Biochemist: The target, an mRNA interferase from Lactobacillaceae, has a lone tryptophan, and it lies on a strand in the site our nanobody covers.

The target reads: MAMYAKQGQIGWMNLSPTVGHEQGRRRPVLIVSNNYFNQHNGGMVKVVPITTNEKEFPLHIELPDDLPIEGKVLLEHERSIDIVSRKFEVICEVPDDYMKKIVHLMKLTY

The starting nanobody reads: QVQLQESGGGLVQAGGSLRLSCAAAGRTLNDYLIGWFRQAPGKEREFVGTMNFRRGSTYYADSVKGRFIISRDNAKNTVYLQMNSLKPEDTAVYYCAAGPIRGTSRGDWQYWGQGTQVTVSS

Backbone model:
């Protein structure tokens, strides 16, 4: 069984087009795609980035304050990303009720 | 630059307890996530848990949740891994690592200790 990303995980991922593992820009992301998608698309997942630089905006949702990592998820910056080539490294996982909120809010933009 | 050193490993019977320490030199850990990882021979490195050193908030892998507790001592710039109800499958070299807390910084688990062996006999 291959390791794969799970919906609700937060981890480090290289979002830059930079080649290899050198001084590429790695950022924390939240995995938002469901586990069926994650298992059946050759390592492609859907993520939203996490940042602390953003001001108030309706689609910038604060992480729960009991998580190890700090910041806001940027729902309007959803991307499809190859997790294998981008080296996802887990930090933590959001609570289920938070993840349901995120999915609900993302559905409102479709 | 952060230098990390694990200690406290050893041999323990199944069901027993052990406390690992991760002491940091160079910088305070207040701006870092501290991760615990383990690697058994012939296996990939496995995530164990994370602590935000400043806030004290933690997250644990399912395989250790309820049995392992991460704590810290700010004055000693040290993170601890209290391992209870140990099982033979917990046998591994345990590593601590430090990475940035904030979601806007360039990040990864940047600094790693050299590891400490934990062996759980049946």
């Amino acid at each position: 069984m291959a390791m794969y990303a799970k919906q609700g995980q937060i981890g480090w991922m290289n979002l830059s087009p930079t080649v290899g593992h050198e001084q590429g820009r790695r950022r924390p992301v939240l995995i938002v795609s469901n586990n069926y998608f994650n298992q059946h698309n050759g390592g492609m997942v859907k993520v939203v980035p996490i940042t602390t630089n953003e001001k108030e905006f309706p689609l910038h949702i604060e992480l729960p304050d009991d998580l190890p990592i700090e910041g806001k998820v940027l729902l309007e910056h959803e991307r499809s990303i190859d997790i294998v080539s981008r080296k996802f490294e887990v930090i933590c996982e959001v609570p289920d009720d938070y993840m349901k909120k995120i999915v609900h809010l993302m559905k409102l933009t479709y | 630059q952060v230098q990390l050193q694990e200690s406290g490993g050893g041999l323990v019977q199944a069901g027993g307890s052990l406390r690992l320490s991760c002491a940091a030199a160079g910088r305070t850990l207040n701006d870092y996530l501290i991760g615990w990882f383990r690697q058994a021979p012939g296996k990939e490195r496995e995530f164990v848990g994370t602590m935000n050193f400043r806030r004290g908030s933690t997250y644990y892998a399912d395989s250790v949740k309820g049995r392992f507790i991460i704590s810290r001592d700010n004055a000693k710039n040290t993170v601890y891994l209290q391992m209870n109800s140990l099982k033979p499958e917990d046998t591994a070299v345990y590593y601590c690592a430090a990475g940035p807390i904030r979601g806007t910084s360039r990040g990864d688990w940047q600094y790693w200790g050299q590891g400490t062996q934990v062996t759980v006999s049946s």

Structural biologist: Bear in mind that every structure and binding effect here, however plausible, is computed rather than measured. Numbering runs sequentially along each chain, not by an antibody scheme. That tryptophan is W12. The binder's CDR3 reaches it, R26 and E70, while CDR2 lies against the target's D65 to E70 loop and I91 to E93 strand. Substitutions are always in the binder, and each variant is compared with the running best.

Biochemist: Start with R55K and Y59L in CDR2. Is binding up, down or flat?

Structural biologist: Far down, in the prediction. R55 hydrogen-bonds to the target's D65 and L67 backbone and forms a salt bridge with E70, while Y59 rests on C92 and E93 and hydrogen-bonds to the latter. The variant has no reliable pose, so I can't describe new contacts or apportion blame.

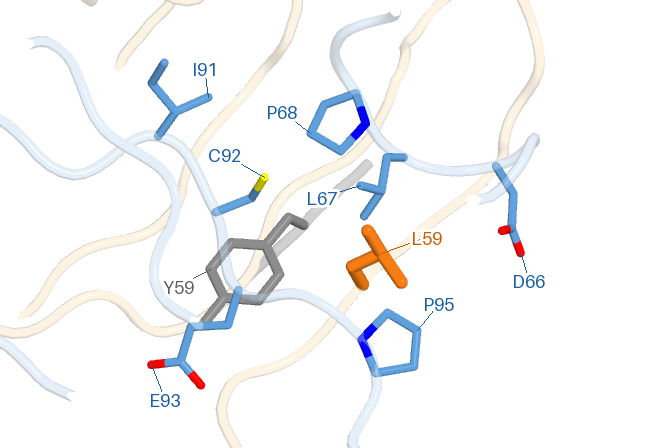
Y59L near the target's P68, C92 and E93, with the old side chain gray, the new one orange and target residues blue. These views use one predicted model apiece and draw its polar contacts as dashes; only those that persist from model to model count as bonds in the text.

Biochemist: Does L33I in CDR1, together with Y59F, favour binding or disfavour it?

Structural biologist: The pair is predicted to favour it, and becomes the running best. I33 sits on the target's P68 and I69, as leucine did. F59 gives up the hydrogen bond to E93 but still packs there and on C92, and adds P68. Aromatic rings often stack well on proline, though either substitution could be responsible.

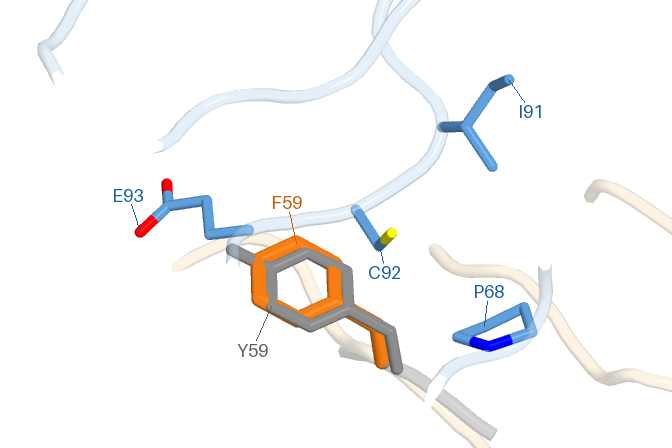
Y59F beside the target's P68, I91, C92 and E93.

Biochemist: Would you label P100D with W109I, in CDR3, a gain, a loss or neutral?

Structural biologist: A predicted loss. Both original residues lie against the target's W12. D100 finds no lasting partner, and I109 only grazes G24 and R25. The pose shifts, bringing the binder's Q110 onto W12 and breaking I101's backbone bond with E70. Stripping both rings from beside the tryptophan probably costs more than Q110 restores.

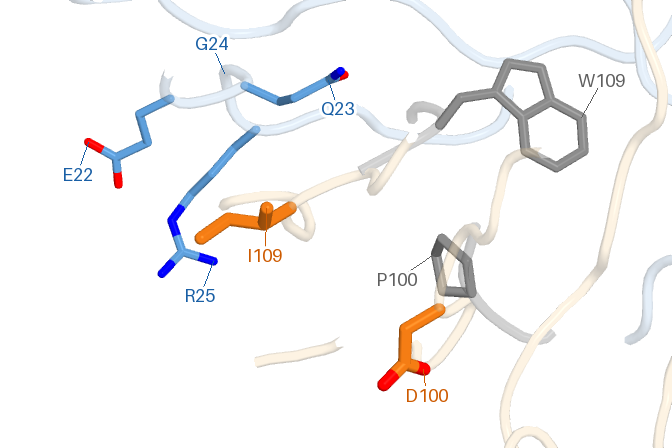
W109I and P100D, with the old binder laid onto the new pose and the target's E22 to R25 drawn.

Biochemist: Should I expect G107L with D108E to boost binding?

Structural biologist: No, expect a steep decline. G107 lies lightly against the target's W12, R26 and R27, and D108 forms a salt bridge with R26. With both replaced, no dependable pose emerges. Glutamate keeps the charge, so added bulk is a possible cause, but the two effects can't be separated.

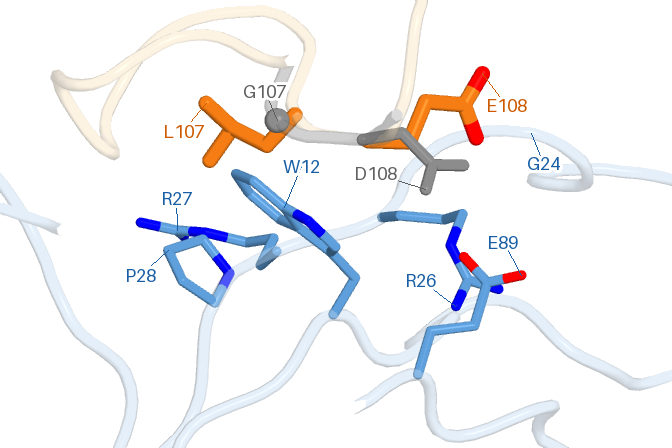
G107L and D108E near the target's W12, R26, R27 and E89.

Biochemist: If we swap in R55L alone, does the binder hold on any differently?

Structural biologist: Yes, its modelled hold weakens. Leucine merely brushes the target's D65, without arginine's backbone hydrogen bonds or salt bridge to E70. The binder's T50 and F59 also come off P68. This acidic loop seems to suit a long, positive hydrogen-bond donor.

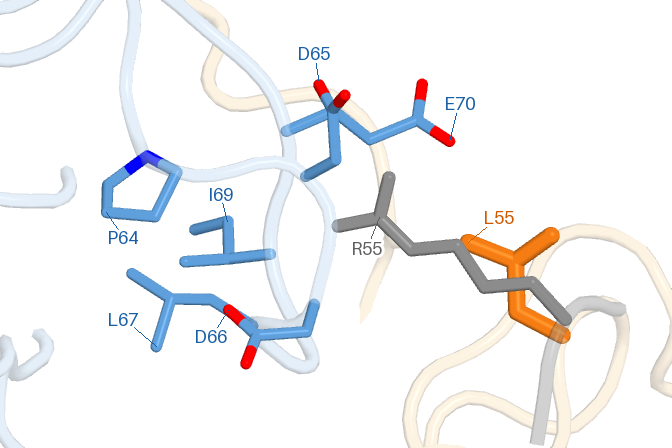
R55L beside the target's D65, L67 and E70.

Biochemist: With D108V, is binding tightened or loosened?

Structural biologist: Much loosened, by the look of the prediction. Valine packs on the target's W12 but abandons R26. The binder's P100 also leaves W12, and I101 loses its backbone bond to E70. I infer that pairing with R26 helps seat CDR3, and outweighs aspartate's awkward closeness to the target's negative E89.

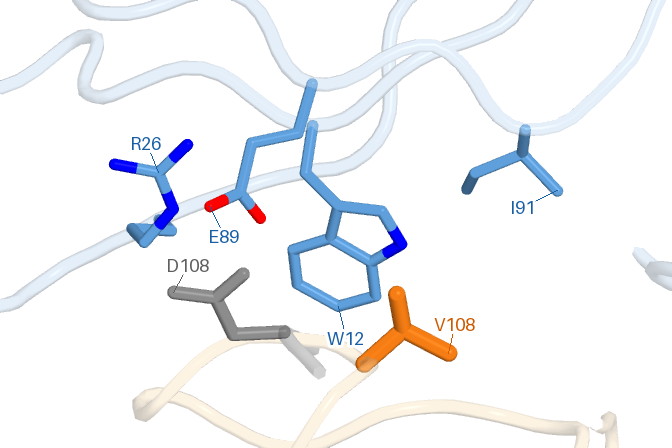
D108V among the target's W12, R26, E89 and I91.

Biochemist: R102P with G103E, also in CDR3: up, down or flat?

Structural biologist: Down, as computed. R102 packs on the target's T52; proline instead bonds to it through the backbone and reaches W12 and P28. But G103's backbone bonds with T52 and E70 disappear, E103 scarcely meets T52, and the neighbouring I101 lets go of E70. Those losses may outweigh the new packing.

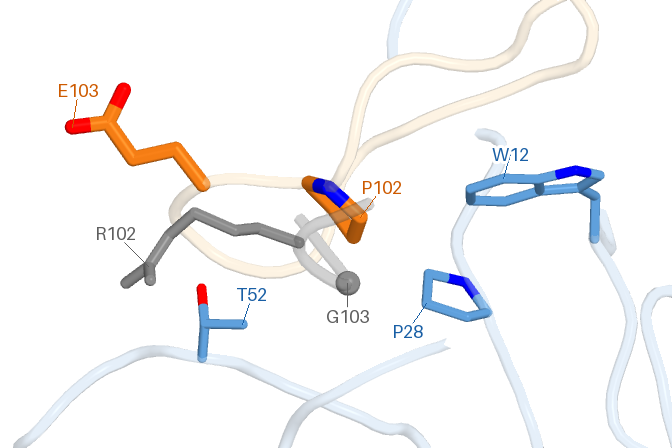
G103E and R102P near the target's W12, P28 and T52, with the old binder laid onto the new pose.

Biochemist: Does T50I in CDR2 favour binding or disfavour it?

Structural biologist: It strongly disfavours predicted binding. Both side chains pack on the target's P68 and I91, but only threonine can hydrogen-bond to the I91 backbone. The binder's F59 also trades P68 for I91, and P100 leaves W12. Even in these greasy surroundings, a small residue with a hydroxyl appears to fit better.

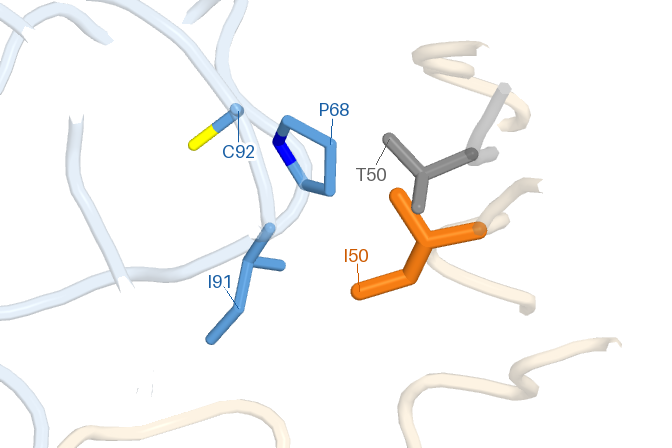
T50I against the target's P68, I91 and C92.

Biochemist: Gain, loss or neutral for M51S in CDR2 with D108N?

Structural biologist: A loss, in the model. The binder's position 51 hardly reaches the target's P68 with either side chain. N108 still packs on R26 but has no charge for the salt bridge, and framework R45 loses its own with the target's E89. That fits the valine result, although M51S may contribute.

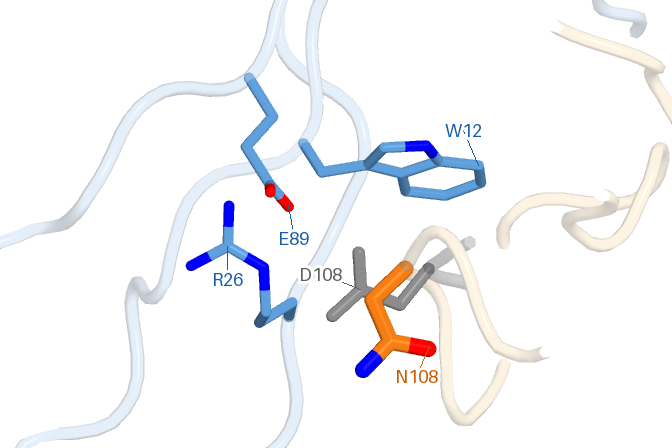
D108N beside the target's W12, R26 and E89.

Biochemist: Should I expect a boost from I101T with R106T in CDR3?

Structural biologist: No, expect essentially no change, and the running best stays. T101 drops isoleucine's packing on the target's E70 but keeps the backbone bond, while position 106 only skims R26 before and after. Small gains and losses elsewhere may cancel. Neither original side chain looks essential in this setting.

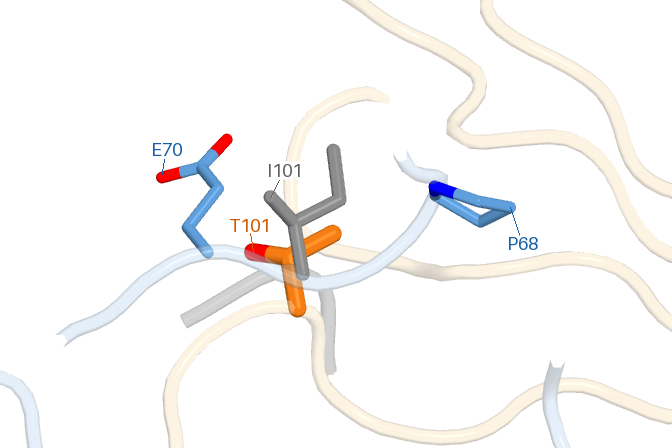
I101T next to the target's P68 and E70.

Biochemist: If we swap in F59M, does the hold change?

Structural biologist: Yes, it is predicted to weaken sharply. Methionine keeps the target's C92 and E93 but misses P68. The binder's T50, R55 and S57 also lose packing along that loop. A flexible chain seems a poor stand-in for a flat ring spanning loop and strand.

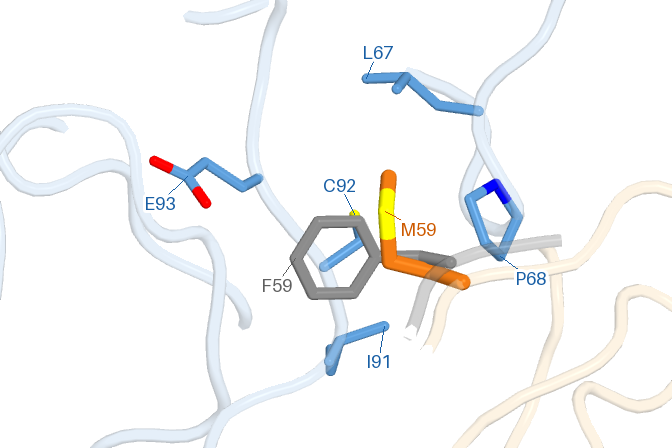
F59M near the target's L67, P68, C92 and E93.

Biochemist: With G103P alone, is binding tightened or loosened?

Structural biologist: Tightened, according to the prediction, so this is the new running best. In place of glycine's backbone bonds with T52 and E70, proline packs against the target's P28, I50, T51, T52 and E70. The binder's S105 also gains a backbone bond with R26. A compact, nonpolar ring probably fills space that the earlier glutamate didn't use, and may stiffen CDR3.

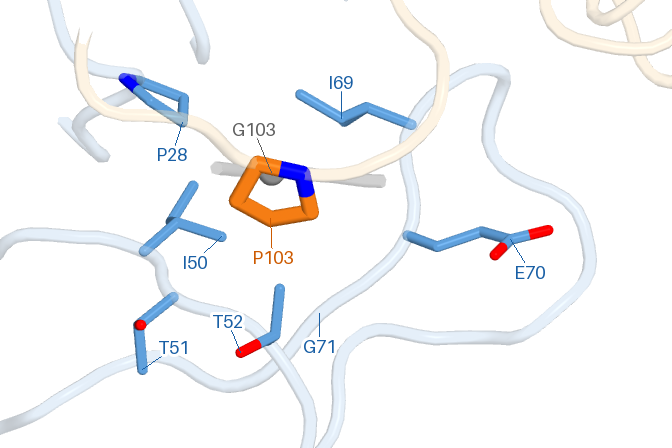
G103P among the target's P28, I50, T51, T52 and E70.

Biochemist: And binding after I101A with W109Y: up, down or flat?

Structural biologist: Up, as modelled, and both are carried forward. A101 sheds the packing on the target's E70 but retains the backbone bond, and the binder's N52 and R102 make new contacts with E70. Y109 keeps tryptophan's contact with W12, adds E89 and hydrogen-bonds to the V90 backbone. An aromatic ring tipped with a hydroxyl suits that spot chemically, but the credit belongs to the pair.

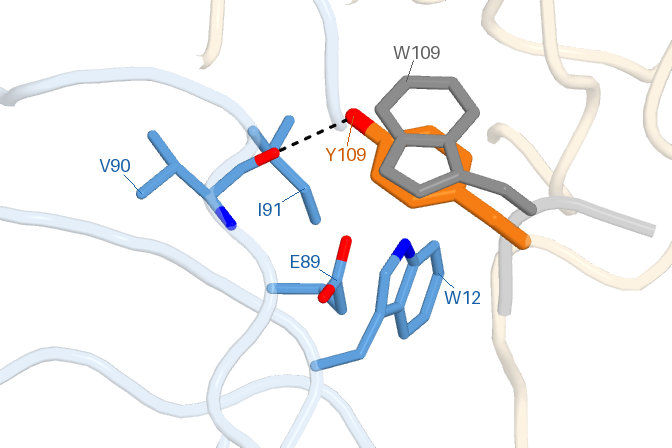
W109Y beside the target's W12, E89, V90 and I91.

Biochemist: Does A101L with R102Y favour binding or disfavour it?

Structural biologist: It is predicted to disfavour it heavily. L101 loses the backbone bond to the target's E70 and makes only glancing contact from P68 to E70. Y102 packs on T52 and E70 but lacks R102's backbone bond to the former and salt bridge to the latter. The binder's P103 also loses its bonds to T52. Packing apparently fails to replace those polar links.

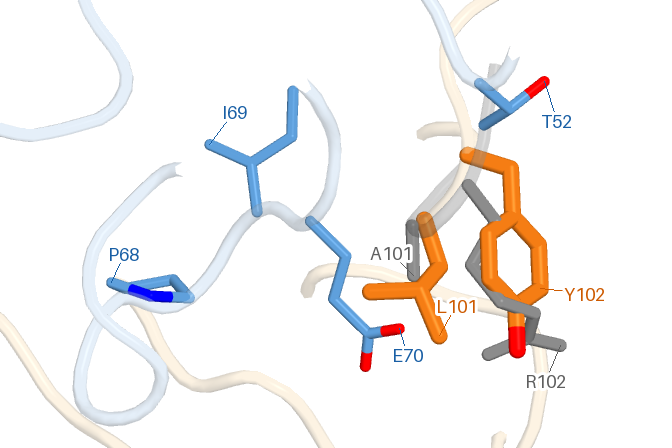
R102Y and A101L near the target's T52, P68, I69 and E70.

Biochemist: How would you label G107E: gain, loss or neutral?

Structural biologist: A large predicted loss. The backbone bond that G107 makes with the target's R26 survives, and the visible casualty is the bond from the binder's R102 to T52, so contacts hardly explain the size. Since leucine here also belonged to a poor variant, the loop may need glycine's smallness or flexibility.

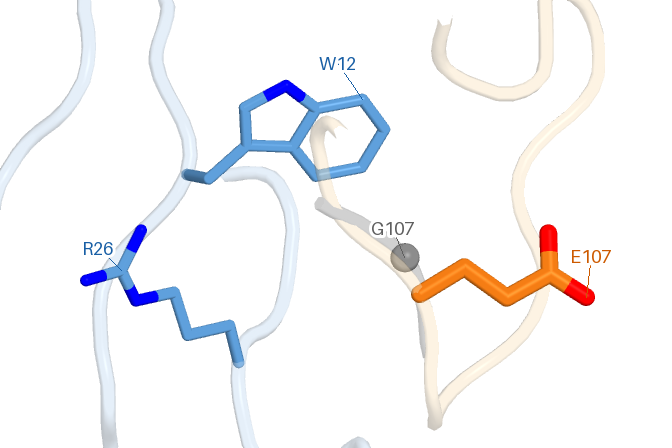
G107E beside the target's W12 and R26.

Biochemist: Should I expect F59I to boost binding?

Structural biologist: No, expect a decline. Isoleucine keeps the target's P68 and C92 and adds L67, but no longer reaches E93, and the binder's Y109 loses its hydrogen bond to V90. Like methionine, it covers only part of what the ring covers, which suggests that shape matters beyond greasiness.

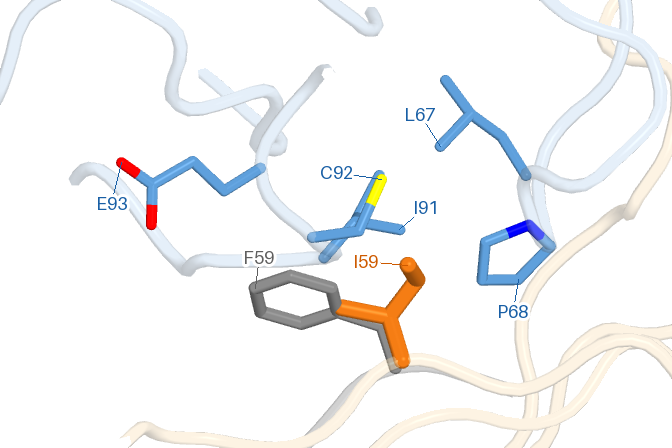
F59I near the target's L67, P68, C92 and E93.

Biochemist: Which design comes out best overall?

Structural biologist: The one carrying L33I, Y59F, I101A, G103P and W109Y. It is predicted to bind far better than the start, with a confidently modelled interface.

Its sequence is: QVQLQESGGGLVQAGGSLRLSCAAAGRTLNDYIIGWFRQAPGKEREFVGTMNFRRGSTFYADSVKGRFIISRDNAKNTVYLQMNSLKPEDTAVYYCAAGPARPTSRGDYQYWGQGTQVTVSS

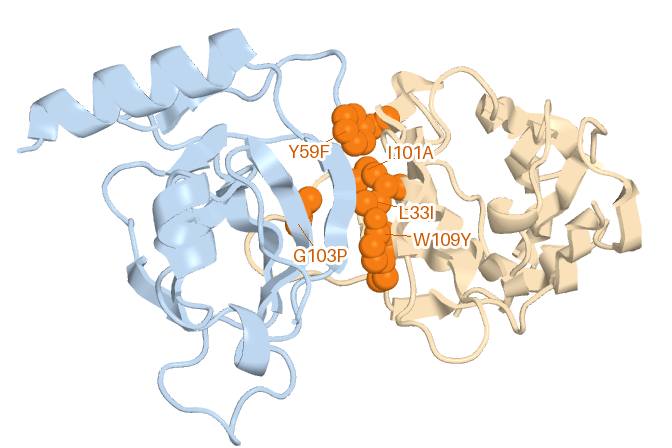
The whole final complex, with the target pale blue, the binder pale orange and side chains that differ from the start as orange spheres.

Biochemist: So what does this target want from a binder?

Structural biologist: Around the target's P68 and its I91 to E93 strand, the predictions favour an aromatic ring at binder position 59, a hydroxyl-bearing threonine at 50 and nonpolar packing from 33. The acidic D65 to E70 loop suits arginines, most clearly R55, with R54 and R102 also pairing with E70.

In CDR3, they favour rings against the target's W12, namely P100, P103 and Y109, with the proline at 103 also reaching P28 and the tyrosine bonding to V90. The target's R26 is best met by aspartate at 108 beside glycine at 107. Position 101 can be small, its backbone bond to E70 seemingly counting for more than its side chain.

On these predictions, avoid non-aromatic residues at 59, bulk at 107, removing the charge at 108, and trading the polar contacts of 50 or 55 for purely hydrophobic side chains.